The target is a DnaA N-terminal domain-containing protein from unclassified Acidobacteriota.

Target sequence: MPAAPLYAILNSEAGGAEPSNRAMTIWDQVLDALRPKMPAEDFRRWFGATAHASDSGDQITVWVPTESIRRHIVLHYGDAIDRALAALGRQNTLVRLIVGGGDEDDEEE

Starting nanobody (VHH), numbered sequentially along the chain: QVQLQESGGGLVQAGGSLRLSCAASGNLPSNEAMGWYRQAPGKEREFVAAIFSDGRTFYADSVKGRFTISRDNAKNTVYLQMNSLKPEDTAVYYCASGDLRYWGQGTQVTVSS

Co-folded model of the target and the binder:
């Protein structure tokens, strides 16, 4: 059994190196603006698995894990996301949520 | 303009392994996610795996535990390590940019029983 290579990587944040000093994306900044506005469990449930996919300047693409999460975000947090973008100087930027890369099959490119 | 080029496809026996590569050329933004998709004959294209700029990965349920996506940012290259291949994995494999705007030409993977 190797000397804990994968186990150490997965658990190293308790005593290990600093892994998160990369530059923030626009989505990271939106998430930071949203985090204090809801209970931590709700933030984790609805936004914790979202990921920045692309920023073309006039559109931000964000991946979400399920259609249920996508629908919930659009329905309940669309206005909050728009306000966060406006505060970041991005009021003319559209946010496109896609489910695991595959949910956009209904819309022809 | 971004161009994507897949390589590494071929014919392999069930249970075997292949490693696909996707080399990106042009000015791909450093925060761009990259993904792999596949299309079998007579079926719609389906998601396989994605890797994000923060290092997180996401996999279709049908490939979890068998496929591993990785990237080498210095080479602008994304890889798909495919282990324990099954005939159901037979398809043309495409890499794509995170916003699904740019696609490679595809590389054929054929898994024989």
């Amino acid at each position: 059994m190797p000397a804990a290579p994968l186990y150490a990587i997965l658990n190293s944040e308790a005593g290990g190196a600093e892994p998160s000093n990369r530059a923030m994306t626009i989505w990271d900044q939106v998430l930071d603006a949203l985090r204090p506005k809801m209970p931590a469990e709700d933030f984790r449930r609805w936004f914790g698995a979202t990921a920045h996919a692309s920023d073309s300047g006039d559109q931000i693409t964000v991946w979400v894990p399920t259609e249920s999460i996508r629908r919930h975000i659009v329905l309940h947090y669309g206005d909050a996301i728009d306000r966060a973008l406006a505060a970041l100087g991005r009021q003319n930027t559209l946010v496109r949520l896609i489910v695991g890369g595959g949910d956009e099959d209904d819309e022809e490119e | 303009q971004v161009q994507l080029q897949e390589s590494g496809g071929g014919l392999v026996q069930a249970g075997g392994s292949l490693r696909l590569s996707c080399a990106a050329s042009g000015n791909l933004p450093s925060n761009e996610a990259m993904g792999w998709y596949r299309q079998a004959p007579g079926k719609e294209r389906e998601f396989v795996a994605a890797i994000f700029s923060d290092g997180r990965t996401f996999y279709a349920d049908s490939v979890k535990g068998r496929f591993t996506i990785s990237r080498d940012n210095a080479k602008n290259t994304v890889y798909l390590q495919m282990n324990s291949l099954k005939p159901e994995d037979t398809a043309v494999y495409y890499c794509a940019s995170g916003d699904l705007r740019y696609w490679g030409q595809g590389t054929q993977v054929t898994v024989s029983s």

All structures and binding outcomes here are computed predictions, and none comes from a laboratory measurement.

## p.Asp54Tyr in CDR2

p.Asp54Tyr renders the binder far less potent in the prediction. In the starting design, which serves as the first template, binder Asp54 only grazes target Arg22. The variant cannot be placed on the target with confidence, so its contacts are unknown. Trading a small acid for a bulky ring beside an arginine may cost both charge complementarity and room.

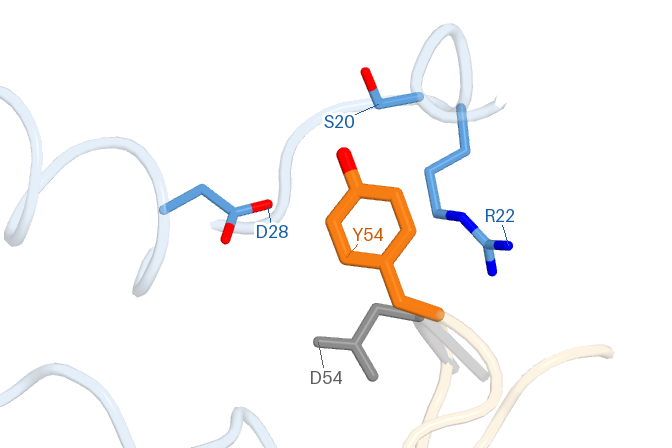
p.Asp54Tyr laid onto the template's pose near target Ser20, Arg22 and Asp28, with the old side chain gray, the new one orange and target residues blue. Throughout, dashed lines are the polar contacts of just the one model drawn; the text goes by what most predictions agree on, which may be fewer bonds.

## p.Phe52Tyr in CDR2

The p.Phe52Tyr variant is predicted to bind much worse. Binder Phe52 rests against target Ala51, His52, Ala53 and Trp63, whereas the tyrosine version has no reliable docking. The only addition is a hydroxyl, which suggests that this largely nonpolar patch lacks either space or a hydrogen-bond partner for it.

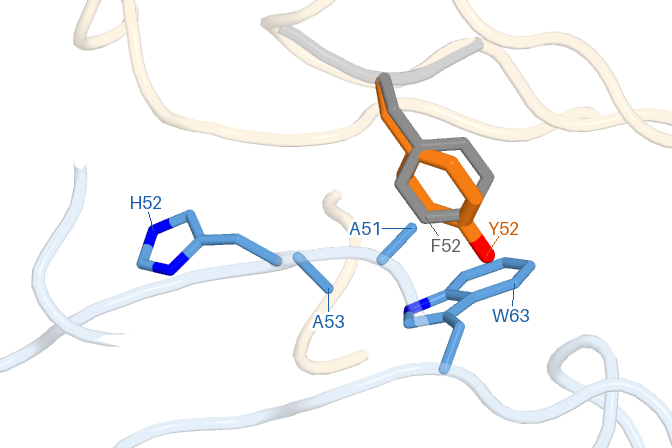
p.Phe52Tyr laid onto the template's pose, with target Ala51, His52, Ala53 and Trp63.

## p.Asn31Asp in CDR1

For this binder, p.Asn31Asp greatly helps predicted binding. Binder Asn31 brushes target Thr25, His52 and Ala53. With the binder repositioned, Asp31 lies against target His52 and hydrogen bonds to it. A carboxylate is a good acceptor for a histidine NH, so the gain plausibly comes from a firmer polar contact at almost unchanged size. This variant becomes the template.

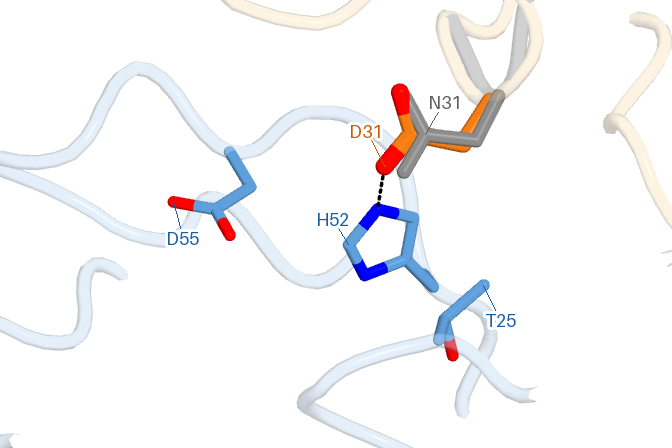
p.Asn31Asp with the old binder laid onto the new pose, beside target Thr25, His52 and Asp55.

## p.Asp31Gln in CDR1

The computed effect of p.Asp31Gln on binding is about null. The binder moves, and residue 31 leaves target His52 to hydrogen bond with the backbone of target Ala23 and lean on Thr25. The longer amide seems to find an equivalent foothold in this background. The template keeps Asp31.

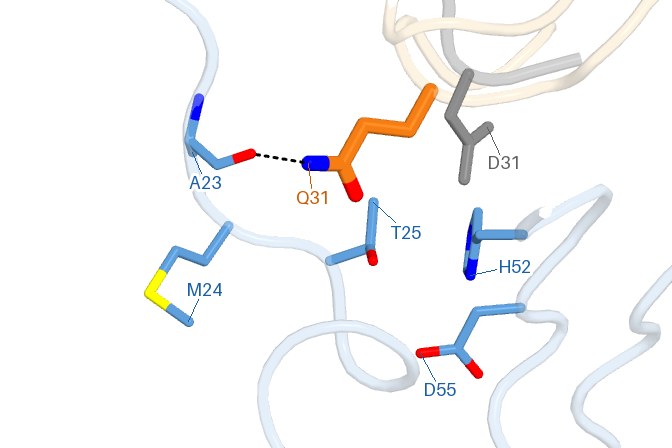
p.Asp31Gln with target Ala23, Met24, Thr25, His52 and Asp55.

## p.Ser53Asp in CDR2

p.Ser53Asp leaves the binder much less potent in the model. Binder Ser53 sits against target Arg22. Asp53 keeps that contact in an altered pose, adding a salt bridge and a hydrogen bond involving the backbone. These contacts do not explain the loss, and they show that an extra salt bridge need not improve a design.

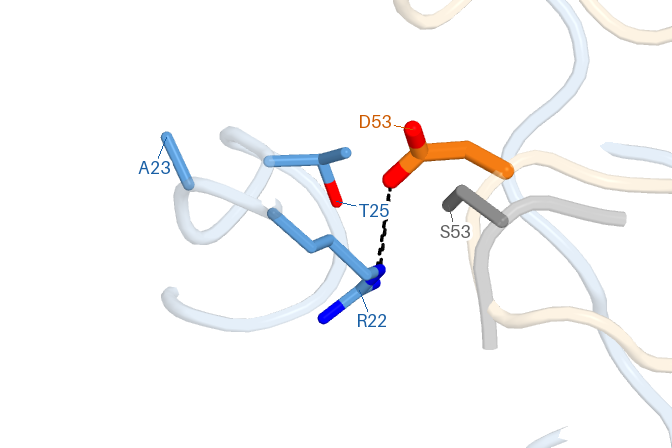
p.Ser53Asp with target Arg22, Ala23 and Thr25.

## p.Ser53Ile in CDR2

With p.Ser53Ile, the binder is expected to bind far worse. In place of the serine's contact with target Arg22, there is no trustworthy arrangement of the complex. Since an acid and a branched hydrophobe both fare badly, binder position 53 may need the small size of serine, either to fit beside the target or to shape the loop.

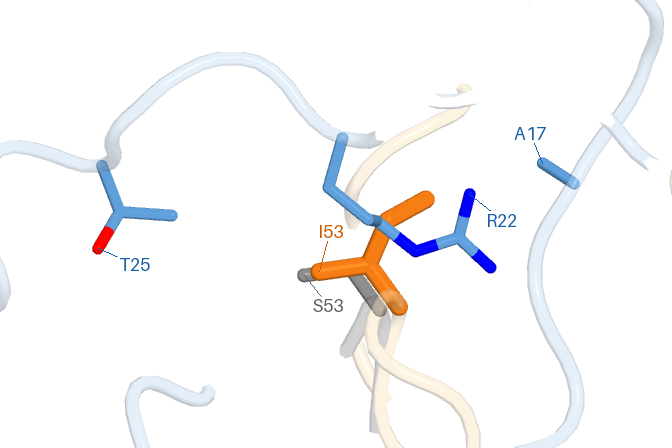
p.Ser53Ile laid onto the template's pose, near target Ala17, Arg22 and Thr25.

## p.Asp31Val in CDR1

In this binder, p.Asp31Val strongly hinders modelled binding. Binder Val31 cannot make the aspartate's hydrogen bond and only skims target His52. The binder settles differently, and its Glu32 also loses a hydrogen bond to target Ser54. Unlike glutamine, valine has no polar group with which to find another partner, which may account for the difference between them.

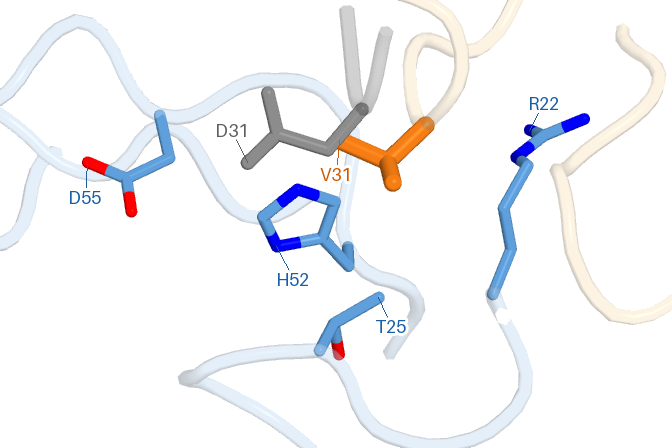
p.Asp31Val with target Arg22, Thr25, His52 and Asp55.

## p.Glu32Arg in CDR1

The predicted effect of p.Glu32Arg is highly unfavorable. Binder Glu32 touches and hydrogen bonds to target Ser54, while the arginine variant yields no dependable complex. A longer, positively charged side chain may be hard to accommodate along this target strand, even with target Asp55 nearby.

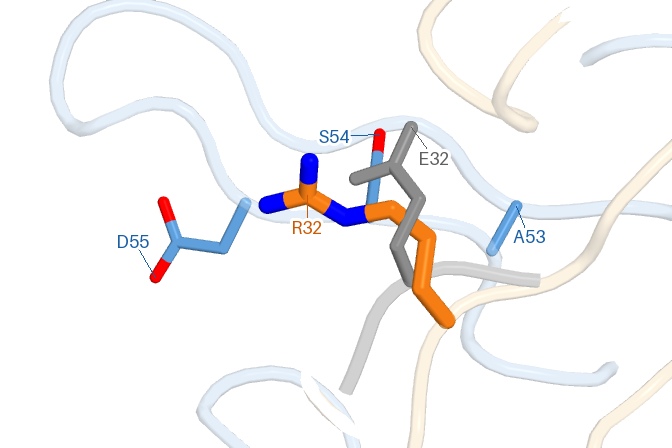
p.Glu32Arg with target Ala53, Ser54 and Asp55.

## p.Gly98Lys in CDR3

p.Gly98Lys makes the binder far less potent by prediction. Binder Gly98 hydrogen bonds through its backbone to target Trp63, and with lysine the model finds no convincing binding mode. Glycine permits a close approach and unusual backbone angles, either of which a long, charged side chain could disturb.

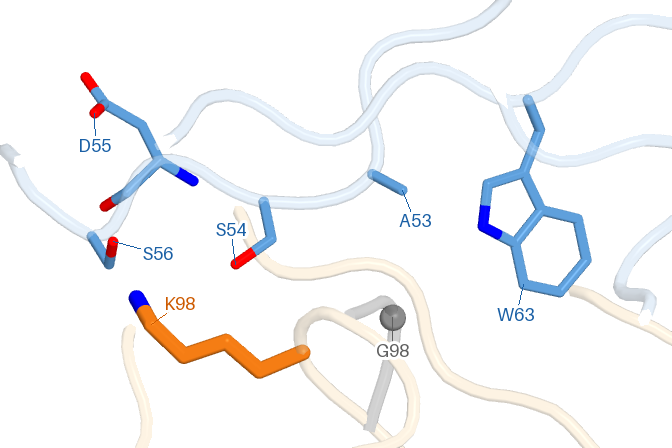
p.Gly98Lys laid onto the template's pose, with target Ala53, Ser54, Asp55, Ser56 and Trp63.

## p.Glu32Thr in CDR1

The p.Glu32Thr variant binds the target better in the model. Binder Thr32 gives up the glutamate's hydrogen bond to target Ser54 and only lightly contacts Ala53 and Ser54. As the binder adjusts, its Asp99 in CDR3 takes over hydrogen bonding to that serine. The benefit is probably indirect, with a shorter, neutral residue making way for Asp99, and a preference for compactness would also fit the arginine result. The template now carries p.Asn31Asp + p.Glu32Thr.

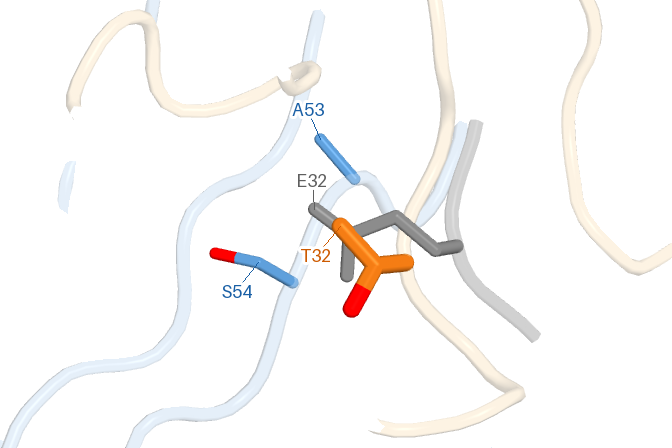
p.Glu32Thr with target Ala53 and Ser54.

## p.Asp99Ser in CDR3

For this template, p.Asp99Ser severely hinders predicted binding. Binder Asp99 hydrogen bonds to target Ser54, nestles against Ser54 and Thr61, and makes a backbone hydrogen bond with target Arg96. In the rearranged complex, Ser99 retains only the backbone bond. Serine appears too short to replace the carboxylate, which supports a real role for the Asp99 side chain.

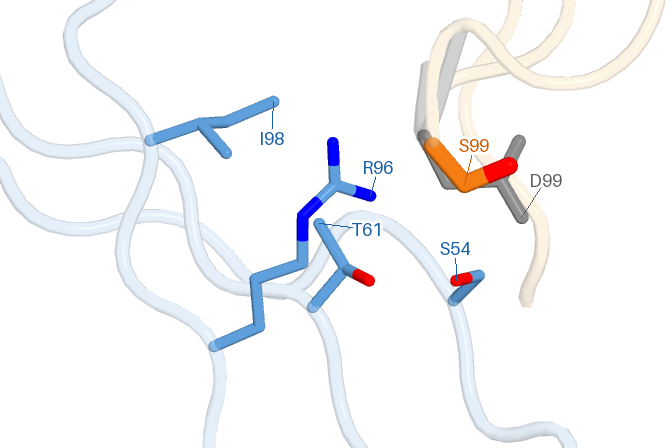
p.Asp99Ser with target Ser54, Thr61, Arg96 and Ile98.

## p.Asp31Gln alongside Thr32

On the current template, the computed effect of p.Asp31Gln is strongly unfavorable. Binder Asp31 holds target His52 despite lying near the like-charged target Asp55. As before, the pose changes and Gln31 turns to the target's Ala23 backbone and Thr25.

The same exchange of contacts is neutral with binder Glu32 and costly with Thr32, so the contacts at position 31 alone do not explain it. Perhaps the pose adopted with Thr32 depends more on the link to target His52. A substitution tolerated on one template needs checking again on another.

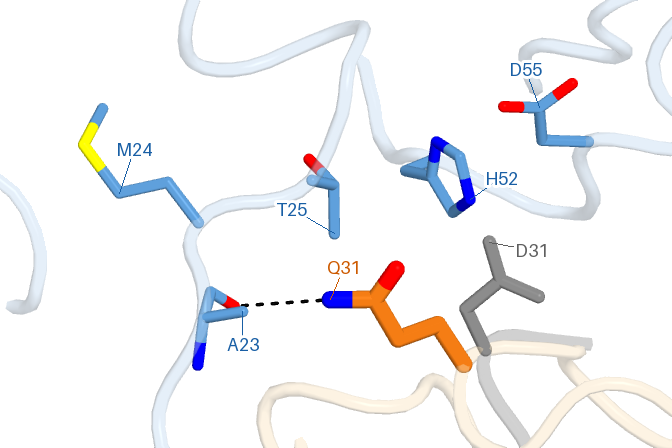
p.Asp31Gln on the Thr32 template, with target Ala23, Met24, Thr25, His52 and Asp55.

## p.Phe58Trp in CDR2

p.Phe58Trp renders the binder more potent in the prediction. In this template, binder Phe58 makes only glancing contact with target Ala51. Trp58 spreads across target Trp63, Val64, Pro65 and Gly100. The larger indole likely covers nonpolar surface that the phenyl ring leaves unused, outweighing the contact between binder Phe52 and target His52 that is lost as the binder reseats. Trp58 joins Asp31 and Thr32 in the template.

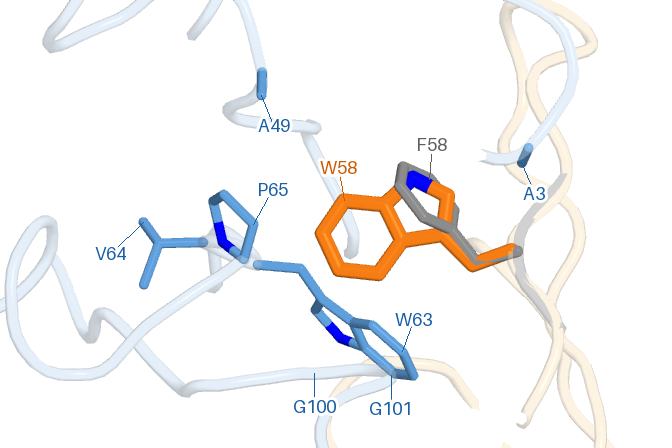
p.Phe58Trp with the old binder laid onto the new pose, near target Trp63, Val64, Pro65 and Gly100.

## p.Phe52Leu in CDR2

The p.Phe52Leu variant is expected to bind much worse. Binder Leu52 still meets target Ala51 and Trp63 but misses Ala53, which the phenylalanine reaches. The displacement extends to other binder residues: Arg56 loses its hydrogen bond to the target Thr50 backbone and its contact with Ala51, and Trp58 comes away from target Pro65. The flat ring seems to seat the rest of CDR2 in a way that leucine cannot.

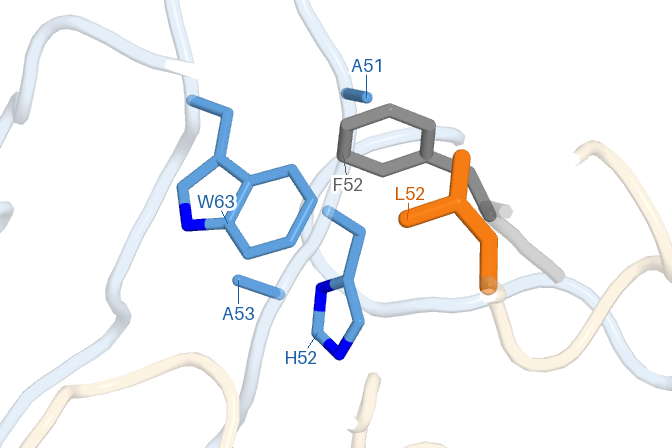
p.Phe52Leu with target Ala51, His52, Ala53 and Trp63.

## p.Gly98Leu in CDR3

For this binder, p.Gly98Leu hinders modelled binding. Binder Leu98 preserves the backbone hydrogen bond to target Trp63 and adds nonpolar contact with it. However, the binder shifts and its Phe52 loses touch with target Ala53. The penalty is milder than that of lysine on an earlier template, but both results suggest that a large side chain here interferes with the fit.

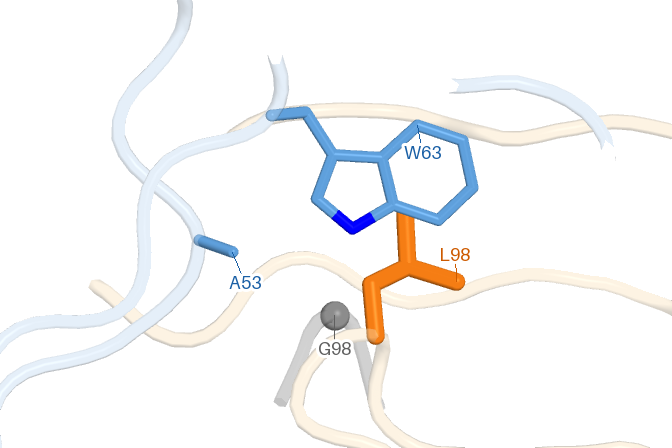
p.Gly98Leu with target Ala53 and Trp63.

## p.Phe52Ile in CDR2

The predicted effect of p.Phe52Ile is very unfavorable. Binder Ile52 keeps target Trp63 but loses Ala51 and Ala53. In the altered pose, binder Ala33 reaches target Trp63 and binder Trp58 picks up target Ala51. Meanwhile binder Phe47, Arg56 and Trp58 part from target Trp63, Ala51 and Pro65, respectively. Taken with leucine and tyrosine, this suggests that the site needs the shape of an unsubstituted phenyl ring as well as its hydrophobicity.

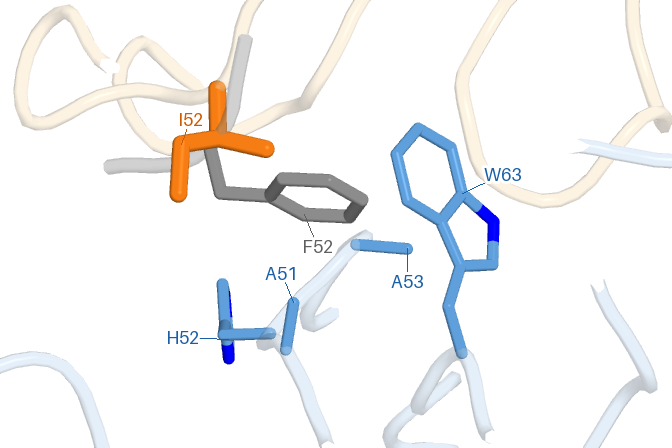
p.Phe52Ile with target Ala51, His52, Ala53 and Trp63.

## p.Ala33Gln in CDR1

p.Ala33Gln leaves the binder far less potent in the model. Binder Ala33 lies against target Ala53, and their backbones hydrogen bond to each other. The glutamine variant gives no credible docking. Backbone pairing brings the chains close together, probably leaving room for little more than a methyl group.

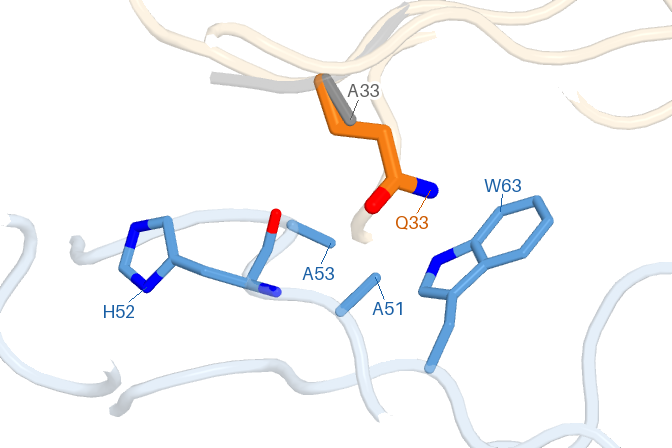
p.Ala33Gln laid onto the template's pose, with target Ala51, His52, Ala53 and Trp63.

## The resulting design

The best design carries p.Asn31Asp + p.Glu32Thr + p.Phe58Trp. It is predicted to bind far better than the starting nanobody, with a confidently modelled interface.

Final sequence: QVQLQESGGGLVQAGGSLRLSCAASGNLPSDTAMGWYRQAPGKEREFVAAIFSDGRTWYADSVKGRFTISRDNAKNTVYLQMNSLKPEDTAVYYCASGDLRYWGQGTQVTVSS

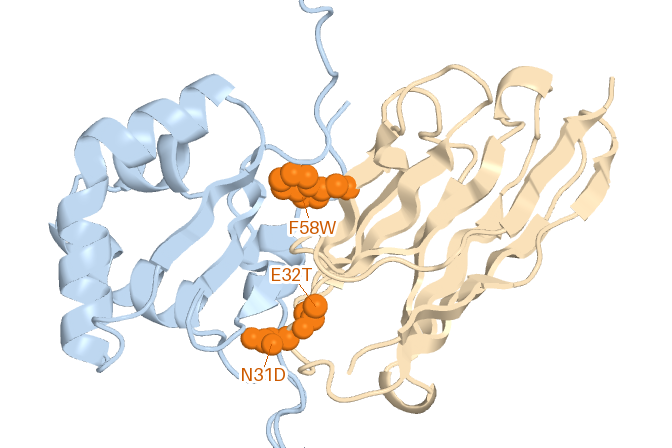
The whole final complex, with the target pale blue, the binder pale orange and the side chains that differ from the start shown as orange spheres.

## What the predictions favor

The predictions favor close nonpolar packing around target Ala51, Ala53 and Trp63. Binder position 52 does best with phenylalanine, and position 58 with a tryptophan that extends over target Val64, Pro65 and Gly100. Binder Phe47 and Ala50 also rest on target Trp63, although no substitution tests them.

Around that core, the preferred polar contacts are short aspartates: binder Asp31 to target His52, and binder Asp99 to target Ser54. A compact threonine at binder position 32 appears to make way for the latter. Binder Ala33 and Gly98 do best left small, making backbone hydrogen bonds with target Ala53 and Trp63. Beside target Arg22, binder Ser53 and Asp54 outperform the replacements tried.

The changes to avoid on the binder are a hydroxyl or an aliphatic replacement at 52, added bulk at 33, 53, 54 or 98, arginine at 32, and loss of the aspartate at 31 or 99. A new local contact is not enough on its own, since both the salt bridge from binder Asp53 and the added packing from binder Leu98 come with a changed pose and weaker predicted binding.